# Reshaping a nanobody against Rhodococcus steroid delta-isomerase

An arginine on a helix stands out at this site on Rhodococcus steroid delta-isomerase, where most charged side chains are acidic and small hydrophobic residues lie between them. The structures here are predictions, and every binding outcome is computed from their interfaces rather than measured.

Target sequence: MASPEEMRAVVERYLSLLEKGTGADIAALYAEDGRAEDPVGSPPKVGRAALEEFYNRAASMDNSTELLVLRIAGNEAAAHFSVVSKAGDTTYRSAPIDTFRFNDAGEIVELRAYWAPSDMTVS

Starting nanobody: QVQLQESGGGLVQAGGSLRLSCAASGRTGSILTMGWFRQAPGKEREFVAAIKWLVDKTYDADSVKGRFAISRDNAKNTVYLQMNSLKPEDTAVYYCAASRRFRPFRSEADVDYWGQGTQVTVSS

Modelled complex:
Amino acid sequence: MASPEEMRAVVERYLSLLEKGTGADIAALYAEDGRAEDPVGSPPKVGRAALEEFYNRAASMDNSTELLVLRIAGNEAAAHFSVVSKAGDTTYRSAPIDTFRFNDAGEIVELRAYWAPSDMTVS
Amino acid sequence: QVQLQESGGGLVQAGGSLRLSCAASGRTGSILTMGWFRQAPGKEREFVAAIKWLVDKTYDADSVKGRFAISRDNAKNTVYLQMNSLKPEDTAVYYCAASRRFRPFRSEADVDYWGQGTQVTVSS
Repeated sequence: MASPEEMRAVVERYLSLLEKGTGADIAALYAEDGRAEDPVGSPPKVGRAALEEFYNRAASMDNSTELLVLRIAGNEAAAHFSVVSKAGDTTYRSAPIDTFRFNDAGEIVELRAYWAPSDMTVS
Repeated sequence: QVQLQESGGGLVQAGGSLRLSCAASGRTGSILTMGWFRQAPGKEREFVAAIKWLVDKTYDADSVKGRFAISRDNAKNTVYLQMNSLKPEDTAVYYCAASRRFRPFRSEADVDYWGQGTQVTVSS
């Protein structure tokens, strides 16, 4: 079974890859049939190809992330983190809460991201 | 692209020790697991040991458990295989292996990058 140390390492790696990784690198953190529902209520991205395509778009932005709170229980983690994206003189800020479910190897089998457009601020 | 370069192989008497090294270069930030396989003459390539890169969790094949120890040096992007109490049955070409997946190697199908191999010969 995945240890808390392994789950924390994967969550931290995920955030790091959003800043400076590729969609392929992020998708590799998932199990082969892993899924992401981001935001919750949208069609899930299922499998490595769909995840890679989704994350290539996310990772192409000029992002800065910071882990704010992490809680681990059982084979799951809940993370509150900030994302700051810059476009010209405009800064976009959001602070989603993501949940992660892991398999015994420490791969993400399901990610759910809690945020709505009203949670994003523009300055 | 990731390149893996092994070193440290050679000839040693039974009961002796060797330490293998594998230095990774290129786009190493994507590597999540590194380890070793070996292939004896006339045999299939088999798993020996692996380490998860983000944590210090190691895995050993039963045949080497208690005799071999894998470790890493993050600053040098290098993994080591300390081989103690060597037996003639350990004679093989040892291959460094790396994967972009955060999981232990189950077979060579799980490996994304291979080194060229280094010969270890254990004499009676």

That arginine is the target's Arg13. Its helix also carries Glu5, Glu6, Ala9 and Val10, while other helices supply Ala24, Asp25, Ala28, Leu29 and Arg48. Ala105 lies in a loop, and Gly106 and Glu107 in a strand.

Numbering is sequential along each chain, not by an antibody scheme. Each candidate makes substitutions in the template, the best nanobody so far, and is compared with it.

## Y59N

Binder Tyr59, in CDR2, only grazes target Glu6. Predicted outcome for Y59N: far looser binding than the template. No reliable pose emerges. So faint a contact does not explain the loss, and the ring may instead support the nanobody's own structure.

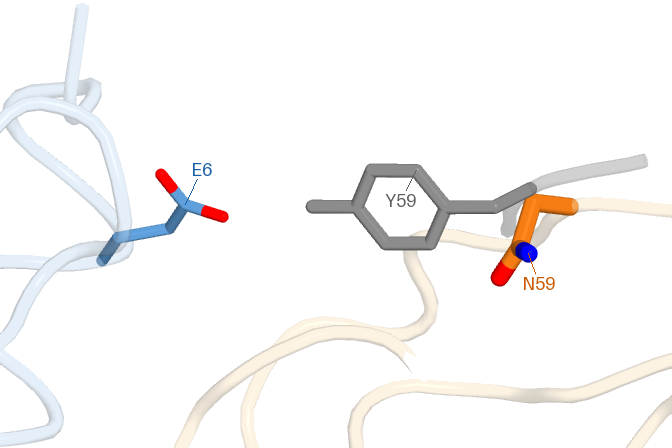
Y59N near target Glu6, with the old side chain gray, the new one orange and target residues blue. Here and below, any dashes link polar atoms that lie close in one sampled model; the description keeps to bonds found in a majority of the models.

## R27G, L54V, R100H and F102L

In CDR1, binder Arg27 forms a salt bridge with target Asp25, and in CDR2, Leu54 rests on target Ala9 and Arg13. In CDR3, Arg100 brushes target Ala24 and Ala28, while Phe102 lies against target Glu6, Val10 and Gly106.

Were the binder to take on these substitutions, the predicted result would be a large loss of binding. Its placement becomes uncertain. Lost charge and smaller hydrophobic side chains could both contribute.

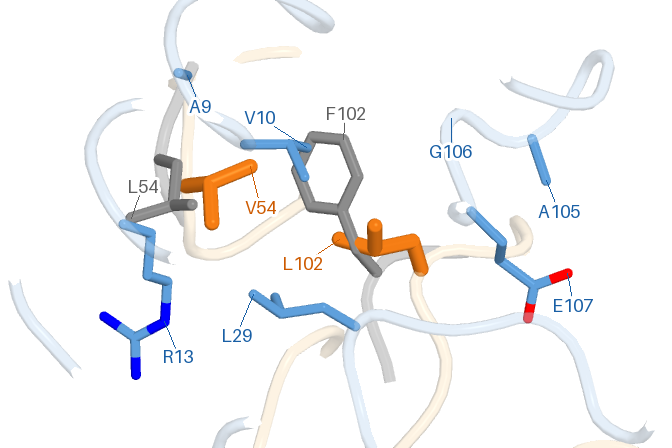
F102L and L54V with target Ala9, Val10, Arg13, Leu29 and Glu107.

## S30F, L54F, V55I and Y59F

Binder Ser30 skims target Arg13 and Asp25, and Tyr59 skims target Glu6. Between them, Leu54 covers target Ala9 and Arg13, and Val55 meets target Glu5 and Glu6.

In the model, this variant looks like a far worse binder than the template, and it has no dependable pose. Added bulk may crowd the helix, though no single substitution can be blamed.

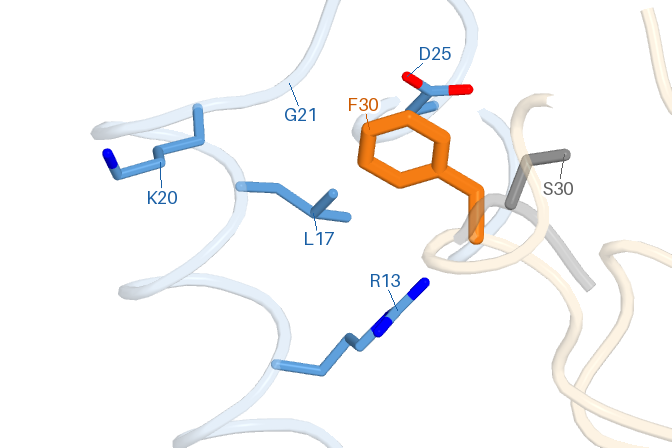
S30F with target Arg13, Leu17, Lys20 and Asp25.

## K52T and R103G

Binder Lys52, in CDR2, makes a salt bridge to target Glu6 and a hydrogen bond to the backbone of target Ala105. Binder Arg103 leans on target Glu107.

The pair is predicted to bind far more loosely than the template. The model cannot place it with confidence, plausibly because two long, positive side chains are withdrawn from an acidic surface.

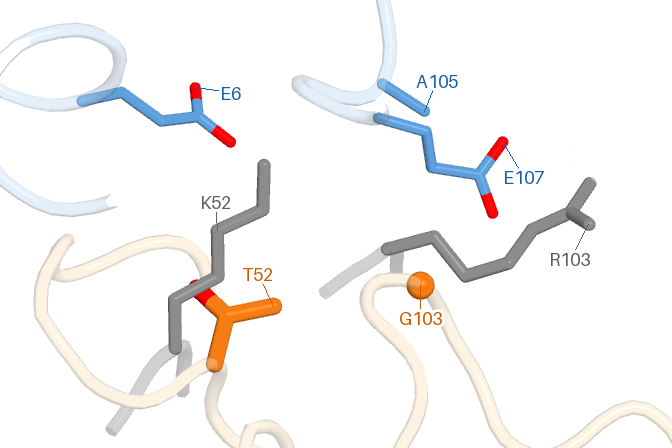
K52T and R103G with target Glu6, Ala105 and Glu107.

## K52P

Here only Lys52 changes, the binder's link to target Glu6 and Ala105. With proline in its place, the expected result is a large loss of binding. No convincing pose remains. Proline offers neither charge nor a hydrogen-bond donor, and it may also distort CDR2.

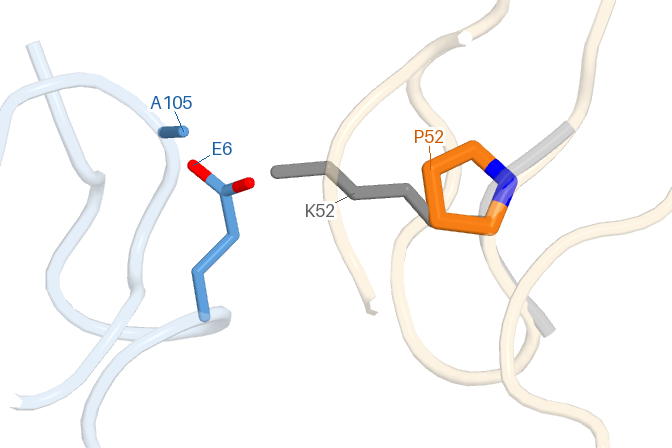
K52P laid onto the template's pose, with target Glu6 and Ala105.

## T33V, R101G, S107D and E108V

Binder Arg101 forms salt bridges with target Glu32 and Glu107, but also presses against the like-charged target Arg48. Binder Thr33, Ser107 and Glu108 make no lasting target contact.

This variant looks like a worse binder than the template in the prediction, and its pose is unresolved. Glycine would relieve the repulsion, but it gives up the packing and salt bridges too, which may be the cost.

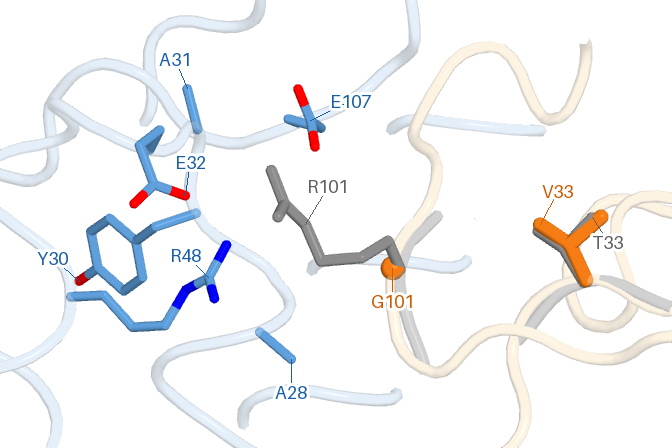
R101G and T33V laid onto the template's pose, with target Ala28, Glu32, Arg48 and Glu107.

## R27L, S30Y, L54F and Y59D

Binder Arg27 pairs with target Asp25, and Leu54 sits on target Ala9 and Arg13. Ser30 lightly touches target Arg13 and Asp25, as Tyr59 does target Glu6.

Predicted outcome: a far looser binder than the template, with no trustworthy pose. Possible causes include the missing salt bridge, bulky rings and a new negative charge near target Glu6.

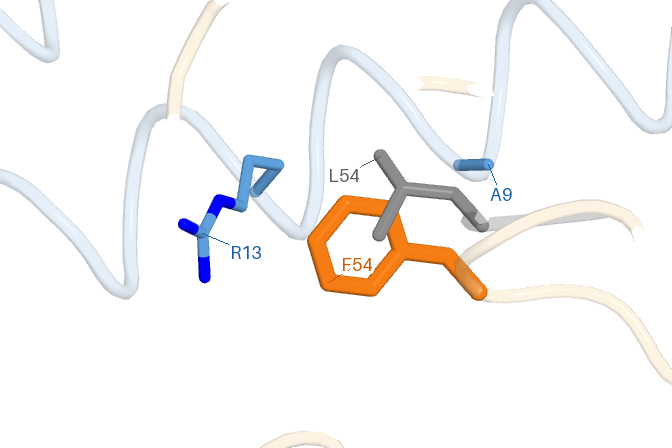
L54F with target Ala9 and Arg13.

## R101H and R103Y

Binder Arg101 reaches target Glu32, Arg48 and Glu107, and Arg103 also rests against that Glu107. Were both substitutions made, modelled binding would fall sharply. The complex has no clear arrangement, perhaps because two largely neutral rings replace flexible cations beside the glutamates.

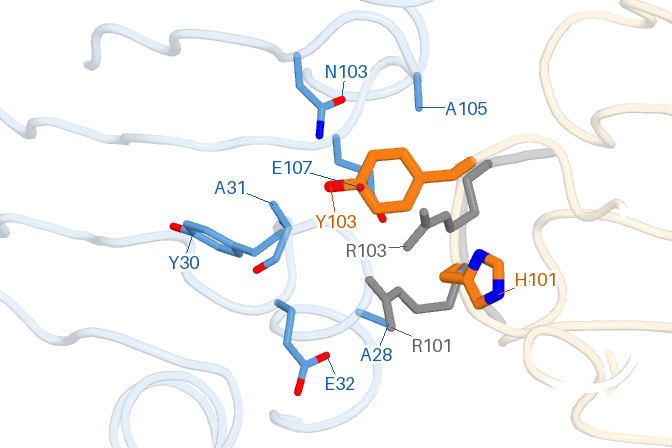
R101H and R103Y laid onto the template's pose, with target Ala28, Glu32, Ala105 and Glu107.

## S30Y

Binder Ser30 makes only glancing contact with target Arg13 and Asp25. The S30Y variant looks like a far worse binder than the template in the model, and no firm pose is found. Every candidate with a ring here fares badly, suggesting that this CDR1 position has little spare room.

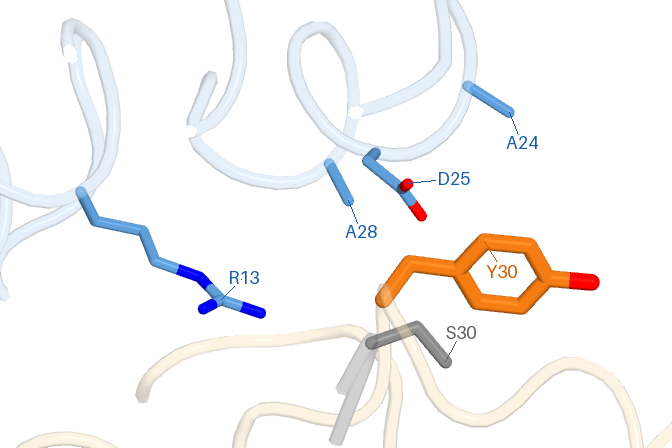
S30Y with target Arg13, Ala24, Asp25 and Ala28.

## G29E

Binder Gly29 hydrogen-bonds through its backbone to target Arg13. Predicted outcome for G29E: tighter binding than the template.

Glu29 keeps the backbone bond and shows no new salt bridge, so the contacts alone do not explain the gain. Its negative charge may suit the neighborhood of target Arg13, or it may make CDR1 less floppy than glycine does. G29E joins the template.

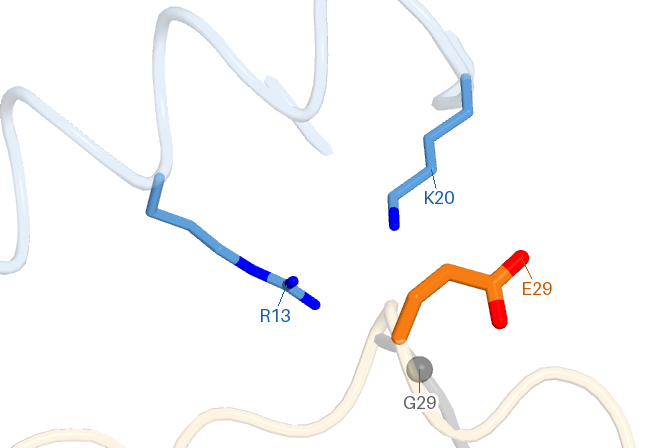
G29E with target Arg13 and Lys20.

## R101W and F102Y

Binder Arg101 now pairs with target Glu107 and still crowds target Arg48. Binder Phe102 nestles against target Glu6, Val10 and Gly106.

Were the binder to adopt both substitutions, a large loss of binding would be expected. The pose is indeterminate. Both side chains become bulkier, and the tyrosine hydroxyl may be hard to accommodate near target Val10.

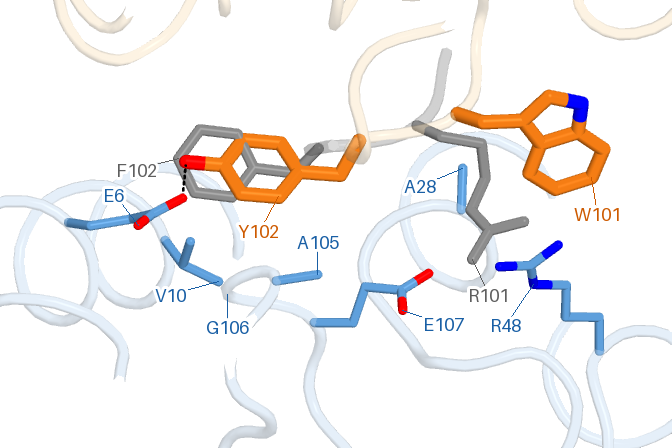
F102Y and R101W with target Val10, Ala28, Arg48 and Glu107.

## K57R, R101G, F102K and R106Y

Binder Lys57 forms a salt bridge with target Glu6. Arg101 contacts target Arg48 and Glu107, Phe102 covers target Glu6, Val10 and Gly106, and binder Arg106 has no persistent partner.

As modelled, this variant looks like a far worse binder than the template, without a credible pose. Removing one CDR3 side chain and putting a charge on its hydrophobic neighbor could undo the loop's packing.

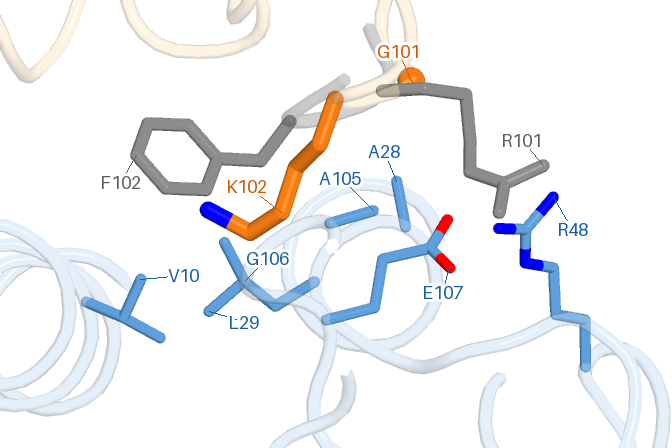
F102K and R101G with target Val10, Leu29, Arg48 and Glu107.

## T33V, V55T, R101Y and F102L

Binder Thr33 has no stable target contact, and Val55 lies on target Glu5 and Glu6. Arg101 sits by target Arg48 and Glu107, and Phe102 by target Glu6, Val10 and Gly106. The combination is predicted to bind more tightly than the template.

Tyr101 lies against target Ala28 and Arg48, Leu102 meets target Glu107, and Thr55 keeps valine's contacts, while Val33 still has none. Binder Leu54 now also reaches target Val10, and Arg100 gains a salt bridge to target Asp25 and a hydrogen bond to the target's Ala24 backbone. Binder Lys52 loses its bond to target Ala105, and Lys57 its salt bridge.

Tyrosine plausibly keeps the packing without the repulsion, and threonine may better suit the glutamates. No substitution is isolated, however, and T33V and F102L each appeared in an earlier, poorer candidate. All four enter the template.

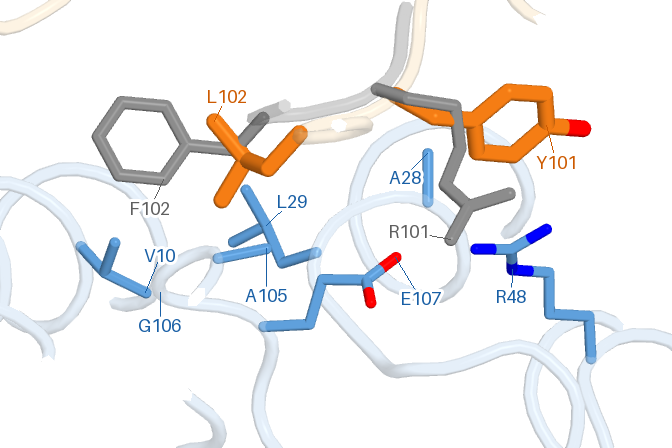
F102L and R101Y with target Ala28, Leu29, Arg48 and Glu107.

## L54I

Binder Leu54 spans target Ala9, Val10 and Arg13. With isoleucine there, the predicted result is a loss of binding.

Ile54 keeps target Ala9 and Arg13 but no longer reaches Val10. Binder Leu32 picks up target Leu29, and Lys52 regains its bond to target Ala105, evidently without compensating. Branching closer to the backbone probably fits this helix less well, so the template keeps leucine.

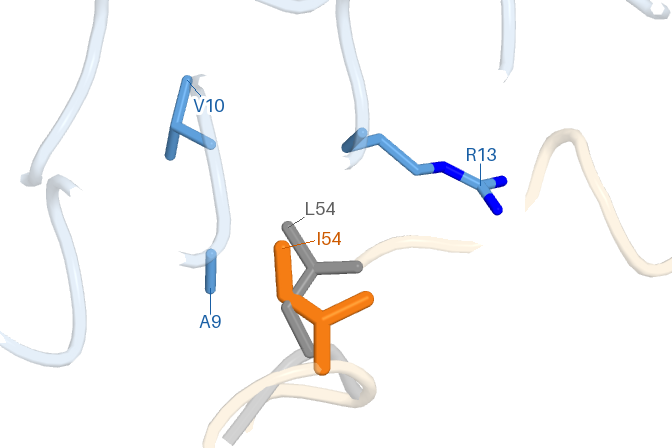
L54I with target Ala9, Val10 and Arg13.

## D56G and K57S

Binder Asp56 makes no regular target contact, and Lys57 now only brushes target Glu6. This variant looks like a better binder than the template in the prediction.

Gly56 and Ser57 contact the target as little as their predecessors did, leaving the gain unexplained. Glycine may ease the CDR2 turn, or removing aspartate may help near an acidic surface. Both substitutions are carried forward.

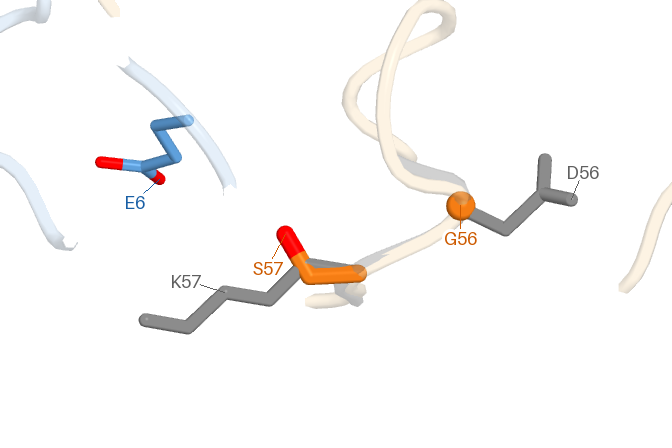
K57S and D56G near target Glu6.

## E29K, T55F, Y101R and L102N

Binder Glu29 bonds through its backbone to target Arg13, and Thr55 rests on target Glu5 and Glu6. Tyr101 lies on target Ala28 and Arg48, while Leu102 now touches target Leu29 as well as Glu107.

Predicted outcome: far looser binding than the template, with no secure pose. Positive charges facing both target arginines may contribute, as may a polar residue in place of leucine.

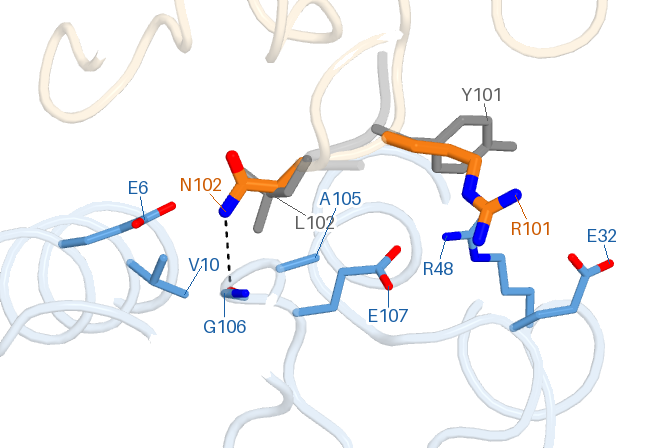
L102N and Y101R with target Val10, Glu32, Arg48 and Glu107.

## R27N and T55W

Binder Arg27 holds the salt bridge to target Asp25, and Thr55 sits against target Glu5 and Glu6. Were the binder to take on this pair, computed binding would drop steeply.

Asn27 only grazes target Asp25. Trp55 packs against and hydrogen-bonds to target Glu6, but leaves Glu5. Binder Lys52 loses its salt bridge to that Glu6, and binder Leu32 replaces Leu102 against target Leu29. The new contacts probably cannot repay the lost charge pairs.

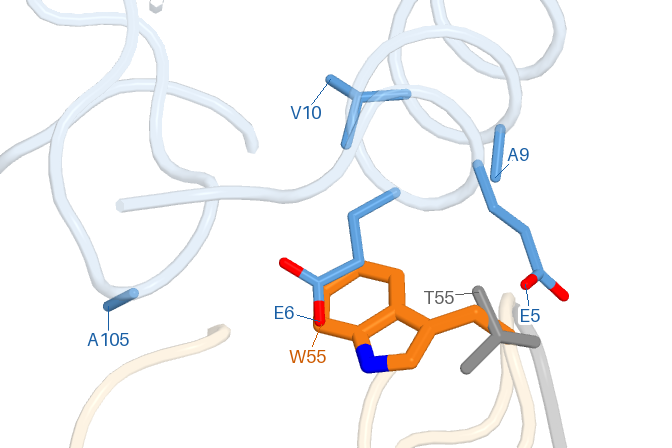
T55W with target Glu5, Glu6, Ala9 and Val10.

## K52Y and L102V

Binder Lys52 pairs with target Glu6, and Leu102 fits against target Leu29 and Glu107. In the model, this variant looks like a far worse binder than the template and cannot be placed reliably. Like the other replacements for Lys52, tyrosine removes the positive charge, and valine may be too short to match leucine's reach.

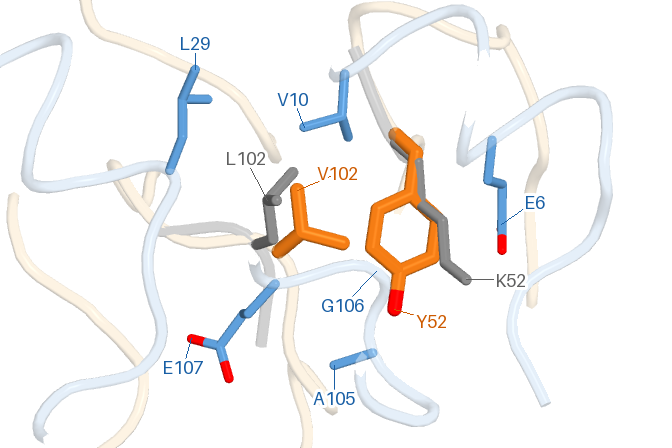
L102V and K52Y laid onto the template's pose, with target Glu6, Leu29 and Glu107.

## The resulting design

The best design carries G29E, T33V, V55T, D56G, K57S, R101Y and F102L. It is predicted to bind far better than the starting nanobody, and its interface is modelled with confidence.

Final nanobody: QVQLQESGGGLVQAGGSLRLSCAASGRTESILVMGWFRQAPGKEREFVAAIKWLTGSTYDADSVKGRFAISRDNAKNTVYLQMNSLKPEDTAVYYCAASRYLRPFRSEADVDYWGQGTQVTVSS

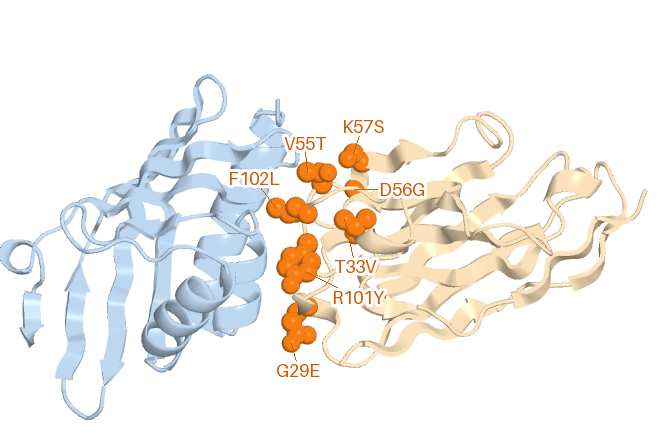
The whole final complex, with the target pale blue, the binder pale orange and side chains that differ from the start as orange spheres.

## What the target wants from a binder

The predictions favor positive side chains facing the target's acids: binder Arg27 and Arg100 at Asp25, and binder Lys52 at Glu6. Beside the target's arginines they favor acidic or neutral residues, with binder Glu29 bonding through its backbone to Arg13 and binder Tyr101 resting on Ala28 and Arg48.

The favored packing uses modest side chains. Binder Leu54 spans target Ala9, Val10 and Arg13, Thr55 meets target Glu5 and Glu6, and Leu102 lies against target Leu29 and Glu107. Small residues at binder positions 56 and 57 are favored as a pair.

Single substitutions argue against tyrosine at binder position 30, proline at 52, isoleucine at 54 and asparagine at 59. With less certainty, since the evidence comes from combinations, the predictions also discourage removing Arg27 or Arg103, placing large rings at 54 or 55, and putting polar side chains at 102.